Student: The target is the carboxysome shell protein CcmK2 from Synechocystis sp.: SIAVGMIETRGFPAVVEAADSMVKAARVTLVGYEKIGSGRVTVIVRGDVSEVQASVSAGIEAANRVNGGEVLSTHIIARPHENLEYVLPIRYTEEVEQFRTY

The starting antibody Fv, numbered sequentially along each chain, is: VH: EVQLVESGGGLVQPGGSLRLSCAASGFDFSISPMNWVRQAPGKGLEWVGEIYPSAKGGTTHYAESVKGRFTISRDDSKNSLYLQMNSLKTEDTAVYYCARLGLFHEVEGGKLKPVSPWGQGTTVTVSS VL: DIVMTQTPLSLSVTPGQPASISCKSSQSLLDVDGDNDLNWVLQKPGQSPQRLIYEASNRDSGVPDRFSGSGSGTDFTLKISRVEAEDVGVYYCMQTYELYTFGQGTKLEIK

Every structure and binding outcome here comes from prediction, not measurement.

Does VH Asp28→Trp + VH Val107→Phe + VL Asp33→Tyr damage binding? In order, the old residues contact target Arg46 and Leu88, Leu30 and Val31, and Gly11 and Phe12.

Tutor: It does; predicted binding suffers, so the starting design remains the current lead. Three bulky rings may crowd the interface, but the pose is too uncertain to tell.

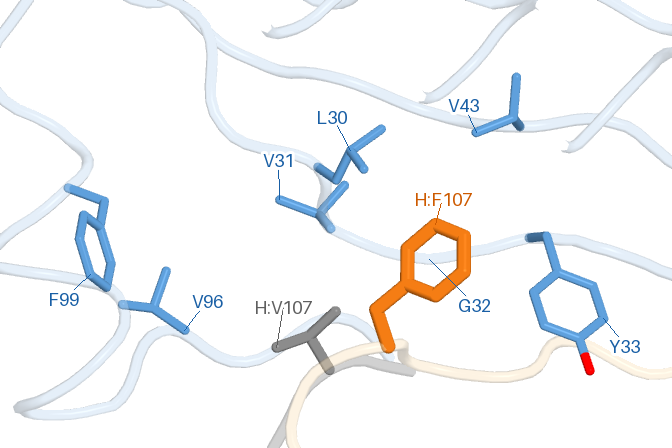
VH Val107→Phe near target Leu30 and Val31, with the old side chain gray, the new one orange and target residues blue. In every panel, a dashed line is a polar contact in that particular model; the description keeps to bonds found in a majority of the models.

Student: How would you classify VH Asp28→Ser + VL Val32→Ile? The aspartate forms a salt bridge with target Arg46; the valine grazes target Arg10 and Gly11.

Tutor: Predicted binding is essentially unchanged, so neither is kept. The pose shifts and VL Ile32 rests against target Arg10 and Gly11. New contacts may offset the lost bridges to target Arg46 and Glu8.

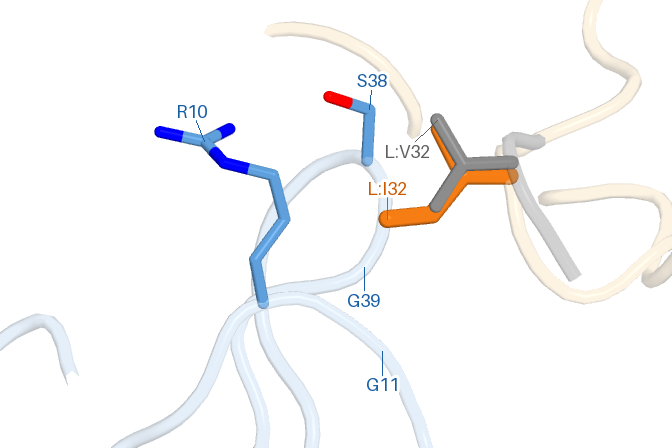
VL Val32→Ile near target Arg10 and Gly11.

Student: Is VH Pro33→Tyr + VH Leu103→Asp + VL Asp33→Ile neutral? The originals meet target Glu34, the Lys35 backbone and the Gly11–Phe12 stretch, respectively.

Tutor: No, it's predicted to be detrimental and is dropped. The antibody docks differently, with VH Tyr33 bonding to target Glu8, VH Asp103 to the target Ile36 backbone, and VL Ile33 touching target Tyr33. Disturbed backbone pairing may contribute.

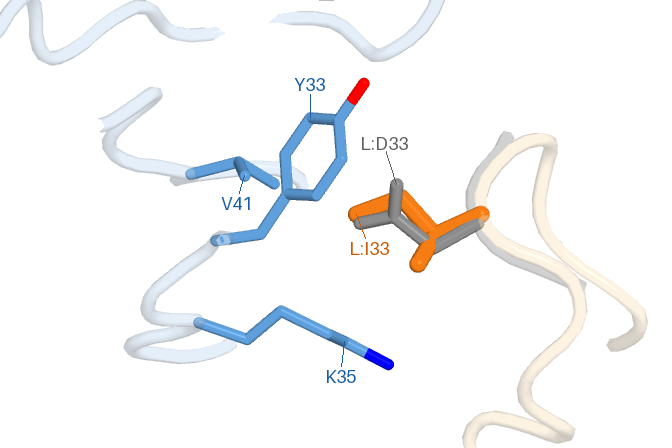
VL Asp33→Ile near target Tyr33, Lys35 and Val41, with the old binder overlaid on the new pose.

Student: Is VH Asp28→Ser + VH Pro33→Ser + VH His105→Leu harmful or helpful? These positions contact target Arg46, Glu34 and Tyr33, respectively.

Tutor: Neither; it's modelled as roughly neutral, and the current lead stays. In a shifted pose, VH Ser33 hydrogen-bonds to target Glu34, while VH Leu105 keeps only the backbone bond to target Tyr33. The gains perhaps balance salt bridges lost from VH Asp28 and VH Arg100.

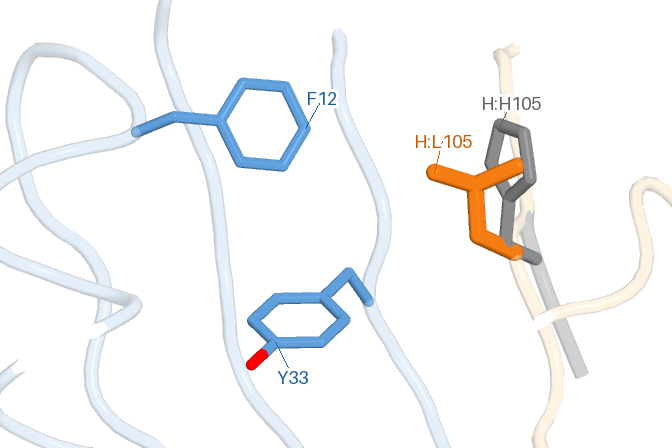
VH His105→Leu near target Phe12 and Tyr33.

Student: Rank VH Phe27→Leu + VH Tyr52→Phe + VH Ala55→Ser against the current lead. The phenylalanine skims target Leu88, the tyrosine lies on target Ile36, and the alanine meets target His75 and Ile77.

Tutor: They look equivalent in prediction, so nothing carries forward. VH Leu27 has no stable partner, while VH Phe52 and VH Ser55 preserve the old contacts, probably explaining the tie.

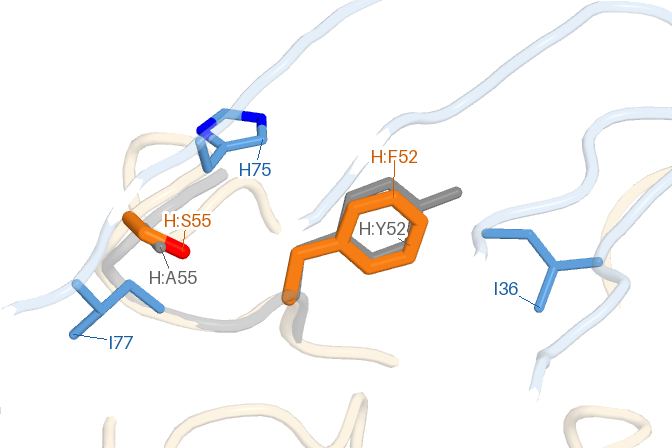
VH Ala55→Ser + VH Tyr52→Phe near target Ile36, His75 and Ile77, with the old binder overlaid on the new pose.

Student: How does VH Pro33→Ser + VH Gly102→Ser + VL Val32→Ile fare? The proline rests on target Glu34, the glycine hardly reaches it, and the valine brushes target Arg10 and Gly11.

Tutor: Far better in prediction; it becomes the current lead. Both serines hydrogen-bond to target Glu34, which loses its bridge to VH Arg100. VL Ile32 settles against target Arg10 and Gly11, and VL Asp37 pairs with target Lys35. Two hydroxyls plausibly suit the glutamate's carboxylate. Only VH Ser102 was absent from the earlier ties, but no round tests it alone.

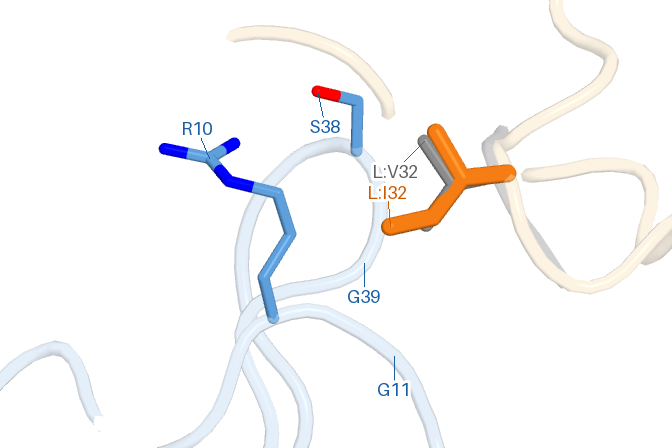
VL Val32→Ile near target Arg10, Gly11, Ser38 and Gly39.

Student: Does VH Ser32→Gly + VH Lys56→Met + VH His105→Leu damage binding? The serine grazes target Glu34, the lysine bridges to target Glu8 beside Met6, Thr42 and His75, and the histidine holds target Tyr33.

Tutor: It doesn't; predicted binding improves, making this the current lead. VH Met56 lies against target Met6 and His75, VH Leu105 retains the backbone bond, and VH Gly32 still makes little contact. Methionine may suit this partly nonpolar patch by avoiding burial of a charge, though the credit can't be separated.

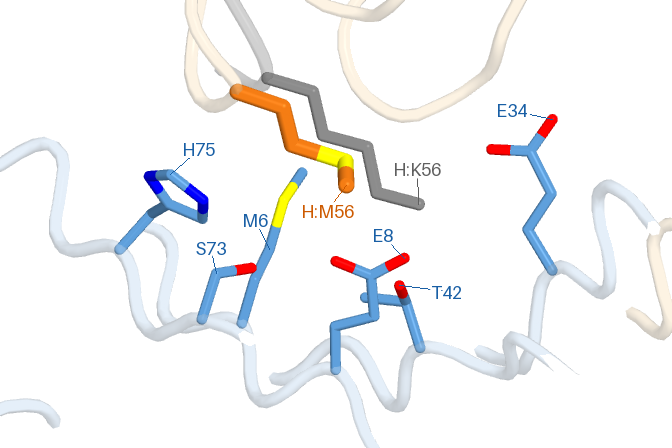
VH Lys56→Met near target Met6, Glu8 and His75.

Student: Classify VH Ser30→Val + VH Ala55→His + VL Asp37→Tyr. The serine bonds to target Arg46, the alanine fits against target Met6 and Ile77, and the aspartate pairs with target Lys35.

Tutor: Predicted binding is sharply decreased, and the changes are discarded. The pose shifts: VH Val30 meets target Ile77, VH His55 takes over the partners of VH Met56, and VL Tyr37 touches target Lys35 without a salt bridge. Crowding and lost polar bonds are both plausible causes.

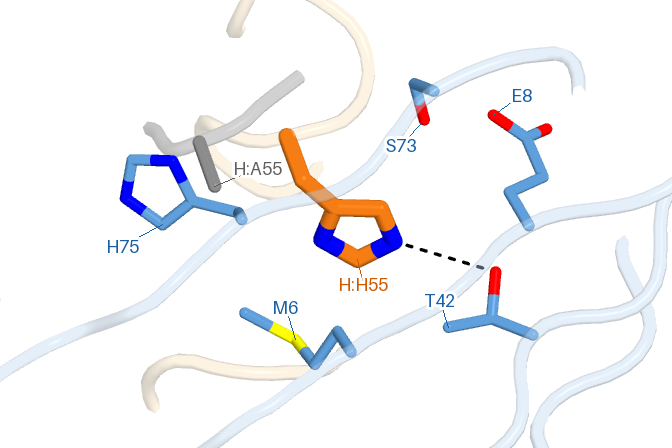
VH Ala55→His near target Met6, Thr42 and His75, with the old binder overlaid on the new pose.

Student: Is VH Tyr52→Arg + VH Pro53→Ser + VL Thr96→Ser neutral? The tyrosine contacts target Ile36 and Arg40; the others only skim the target, near Met6 and Gly37.

Tutor: Yes, neutral as computed, so the current lead stands. VH Arg52 keeps target Ile36 but approaches the positive Arg40, and both serines remain peripheral. Contacts gained elsewhere may offset the repulsion.

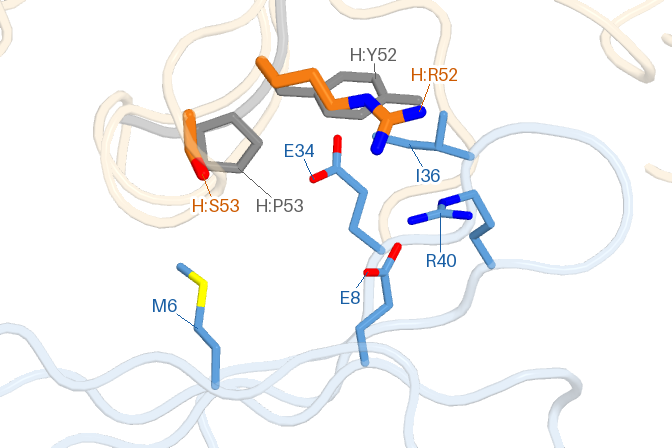
VH Tyr52→Arg + VH Pro53→Ser near target Met6, Ile36 and Arg40.

Student: Is VH Ile31→Val + VH Ser33→Pro + VH Tyr52→Arg harmful or helpful? The isoleucine covers target Met6, Val31 and Ile44, the serine bonds to target Glu34, and the tyrosine meets target Ile36 and Arg40.

Tutor: Harmful, by prediction, and not retained. VH Val31 keeps target Met6 and Ile44, but VH Pro33 cannot donate hydrogen bonds to target Glu34, and VH Arg52 loses target Ile36 while sitting near Arg40. Either loss could matter.

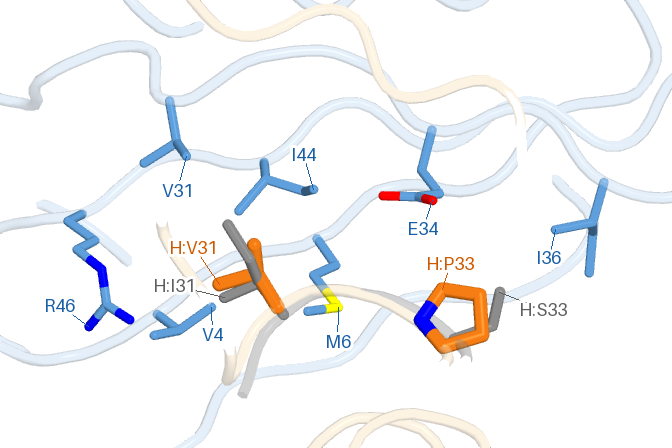
VH Ile31→Val + VH Ser33→Pro near target Met6, Glu34 and Ile44.

Student: Which ranks higher, VH Tyr52→Arg + VH Pro53→Ala + VL Asp37→Glu or the current lead? The tyrosine touches target Ile36 and Arg40, the proline grazes target Met6, and the aspartate holds target Lys35 and Ser38.

Tutor: Neither; predicted binding looks equivalent, and the current lead stays. VH Arg52 bridges to target Glu8, perhaps compensating for nearby Arg40. VH Ala53 makes no lasting contact, and VL Glu37 preserves the bridge to target Lys35.

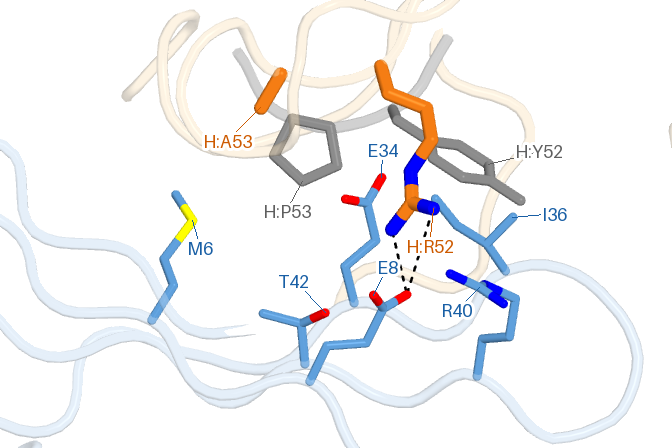
VH Tyr52→Arg + VH Pro53→Ala near target Glu8, Ile36 and Arg40.

Student: How does VH Ile31→Val + VL Asp37→Glu fare? The isoleucine sits on target Met6, Val31 and Ile44; the aspartate bonds to target Lys35 and Ser38.

Tutor: It fares better in prediction and becomes the current lead. VH Val31 nestles against target Val4, Met6 and Ile44, while the longer VL Glu37 adds packing to its bridge with target Lys35. The fit may be snugger, but context matters, since both changes appeared in rounds that brought no gain.

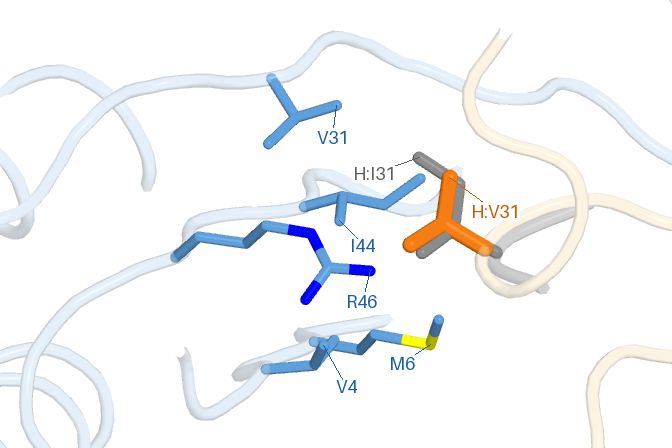
VH Ile31→Val near target Val4, Met6 and Ile44.

Student: Does VH Met56→Arg + VH Leu105→Trp + VL Glu37→Asp damage binding? In order, the old residues contact target Met6 and His75, the Tyr33 backbone, and Lys35.

Tutor: It doesn't; predicted binding is stable, and the current lead holds. VH Arg56 bridges to target Glu8 and Glu34, VH Trp105 reaches target Phe12 and Phe99, and VL Asp37 keeps the bridge. Lost packing, including on target Val4 and His75, may cancel the gains.

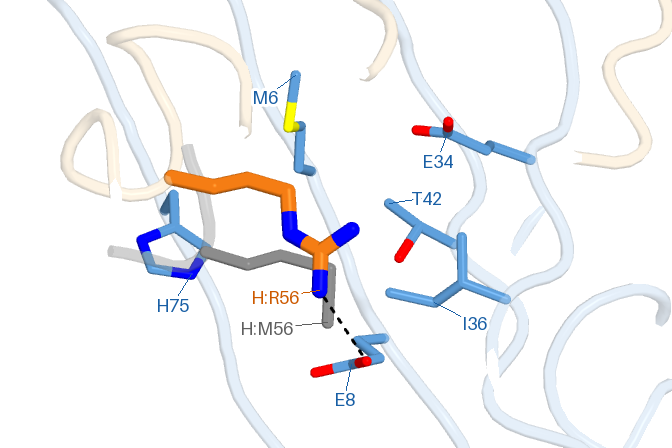
VH Met56→Arg near target Met6, Glu8 and Glu34.

Student: Classify VH Ala55→Thr + VH Val107→Phe + VL Tyr97→Gln. The originals bond through their backbones to target His75, Val31 and Ser38, respectively, and pack nearby.

Tutor: Predicted binding is about unchanged, so none is adopted. All three backbone bonds survive, and VH Thr55 still fits against target Met6 and Ile77, which probably explains the tolerance.

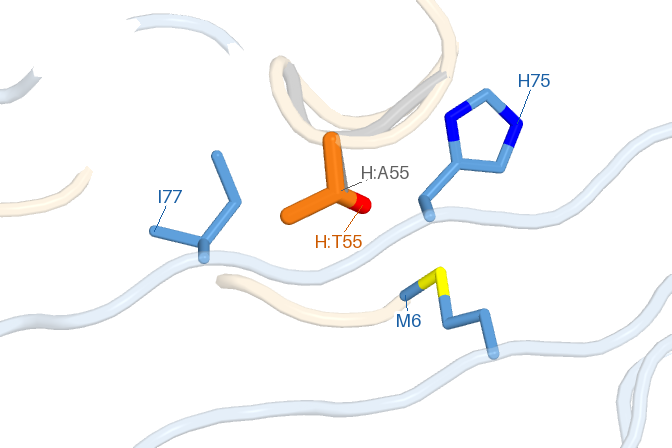
VH Ala55→Thr near target Met6, His75 and Ile77.

Student: Is VH Ser33→Arg + VH Phe104→Met + VL Glu55→Gln neutral? The serine bonds to target Glu34, the phenylalanine covers target Glu34 and Ile44, and the glutamate pairs with target Lys35.

Tutor: Yes, it's modelled as neutral, leaving the current lead in place. VH Arg33 bridges to target Glu8 and Glu34, and VH Met104 keeps the packing. VL Gln55 gives up the bridge to target Lys35, but VL Asp33 gains one, possibly compensating.

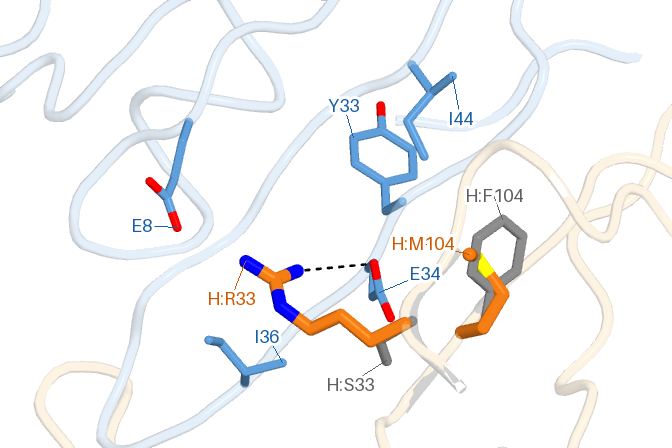
VH Ser33→Arg + VH Phe104→Met near target Glu8, Glu34 and Ile44.

Student: Is VH Gly32→Asn + VH Ala55→Asn + VH Leu105→Ile harmful or helpful? The glycine brushes target Glu34, the alanine meets target Met6, His75 and Ile77, and the leucine pairs with the target Tyr33 backbone.

Tutor: Very harmful in prediction, so it is dropped. The new residues keep those contacts, leaving no clear local explanation. VH Asp28 and VH Ser30 switch from target Arg46 to Arg79, which might reflect a disturbed loop.

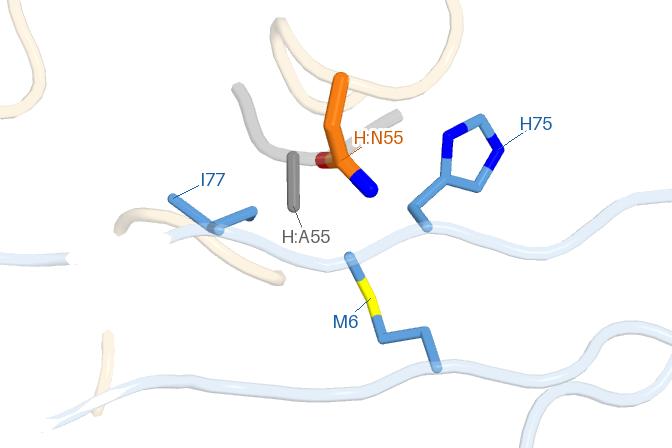
VH Ala55→Asn near target Met6, His75 and Ile77.

Student: Which design comes out best overall?

Tutor: The one from round twelve, carrying VH Ile31→Val + VH Ser32→Gly + VH Pro33→Ser + VH Lys56→Met + VH Gly102→Ser + VH His105→Leu + VL Val32→Ile + VL Asp37→Glu. It is predicted to bind far better than the start, with a confidently modelled interface.

Its sequence is: VH: EVQLVESGGGLVQPGGSLRLSCAASGFDFSVGSMNWVRQAPGKGLEWVGEIYPSAMGGTTHYAESVKGRFTISRDDSKNSLYLQMNSLKTEDTAVYYCARLSLFLEVEGGKLKPVSPWGQGTTVTVSS VL: DIVMTQTPLSLSVTPGQPASISCKSSQSLLDIDGDNELNWVLQKPGQSPQRLIYEASNRDSGVPDRFSGSGSGTDFTLKISRVEAEDVGVYYCMQTYELYTFGQGTKLEIK

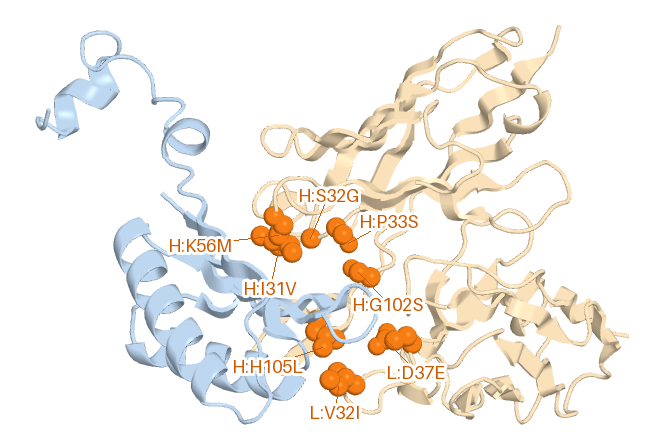
The final complex, with the target pale blue, the binder pale orange and side chains that differ from the start as orange spheres.

Student: What does this target want from a binder?

Tutor: The predictions favor backbone pairing from VH Leu103, VH Leu105 and VH Val107 to the target strand at Lys35, Tyr33 and Val31. Along that strand, they favor hydrogen-bond donors for target Glu34, here VH Ser33 and VH Ser102, and acids around target Lys35, at VL positions 31, 35, 37 and 55.

They also favor modest nonpolar side chains around target Met6, namely VH Val31, VH Ala55 and VH Met56, with VH Asp28 and VH Ser30 as polar partners for target Arg46. Extra salt bridges to target Glu8 bring no clear predicted gain.

VH position 55 is best kept small: serine and threonine are tolerated, whereas histidine and asparagine accompany the largest predicted losses. Restoring VH Pro33, or replacing VL Asp33 or the acid at VL position 37 with a bulky uncharged residue, also looks risky, though each warning rests on changes made in combination.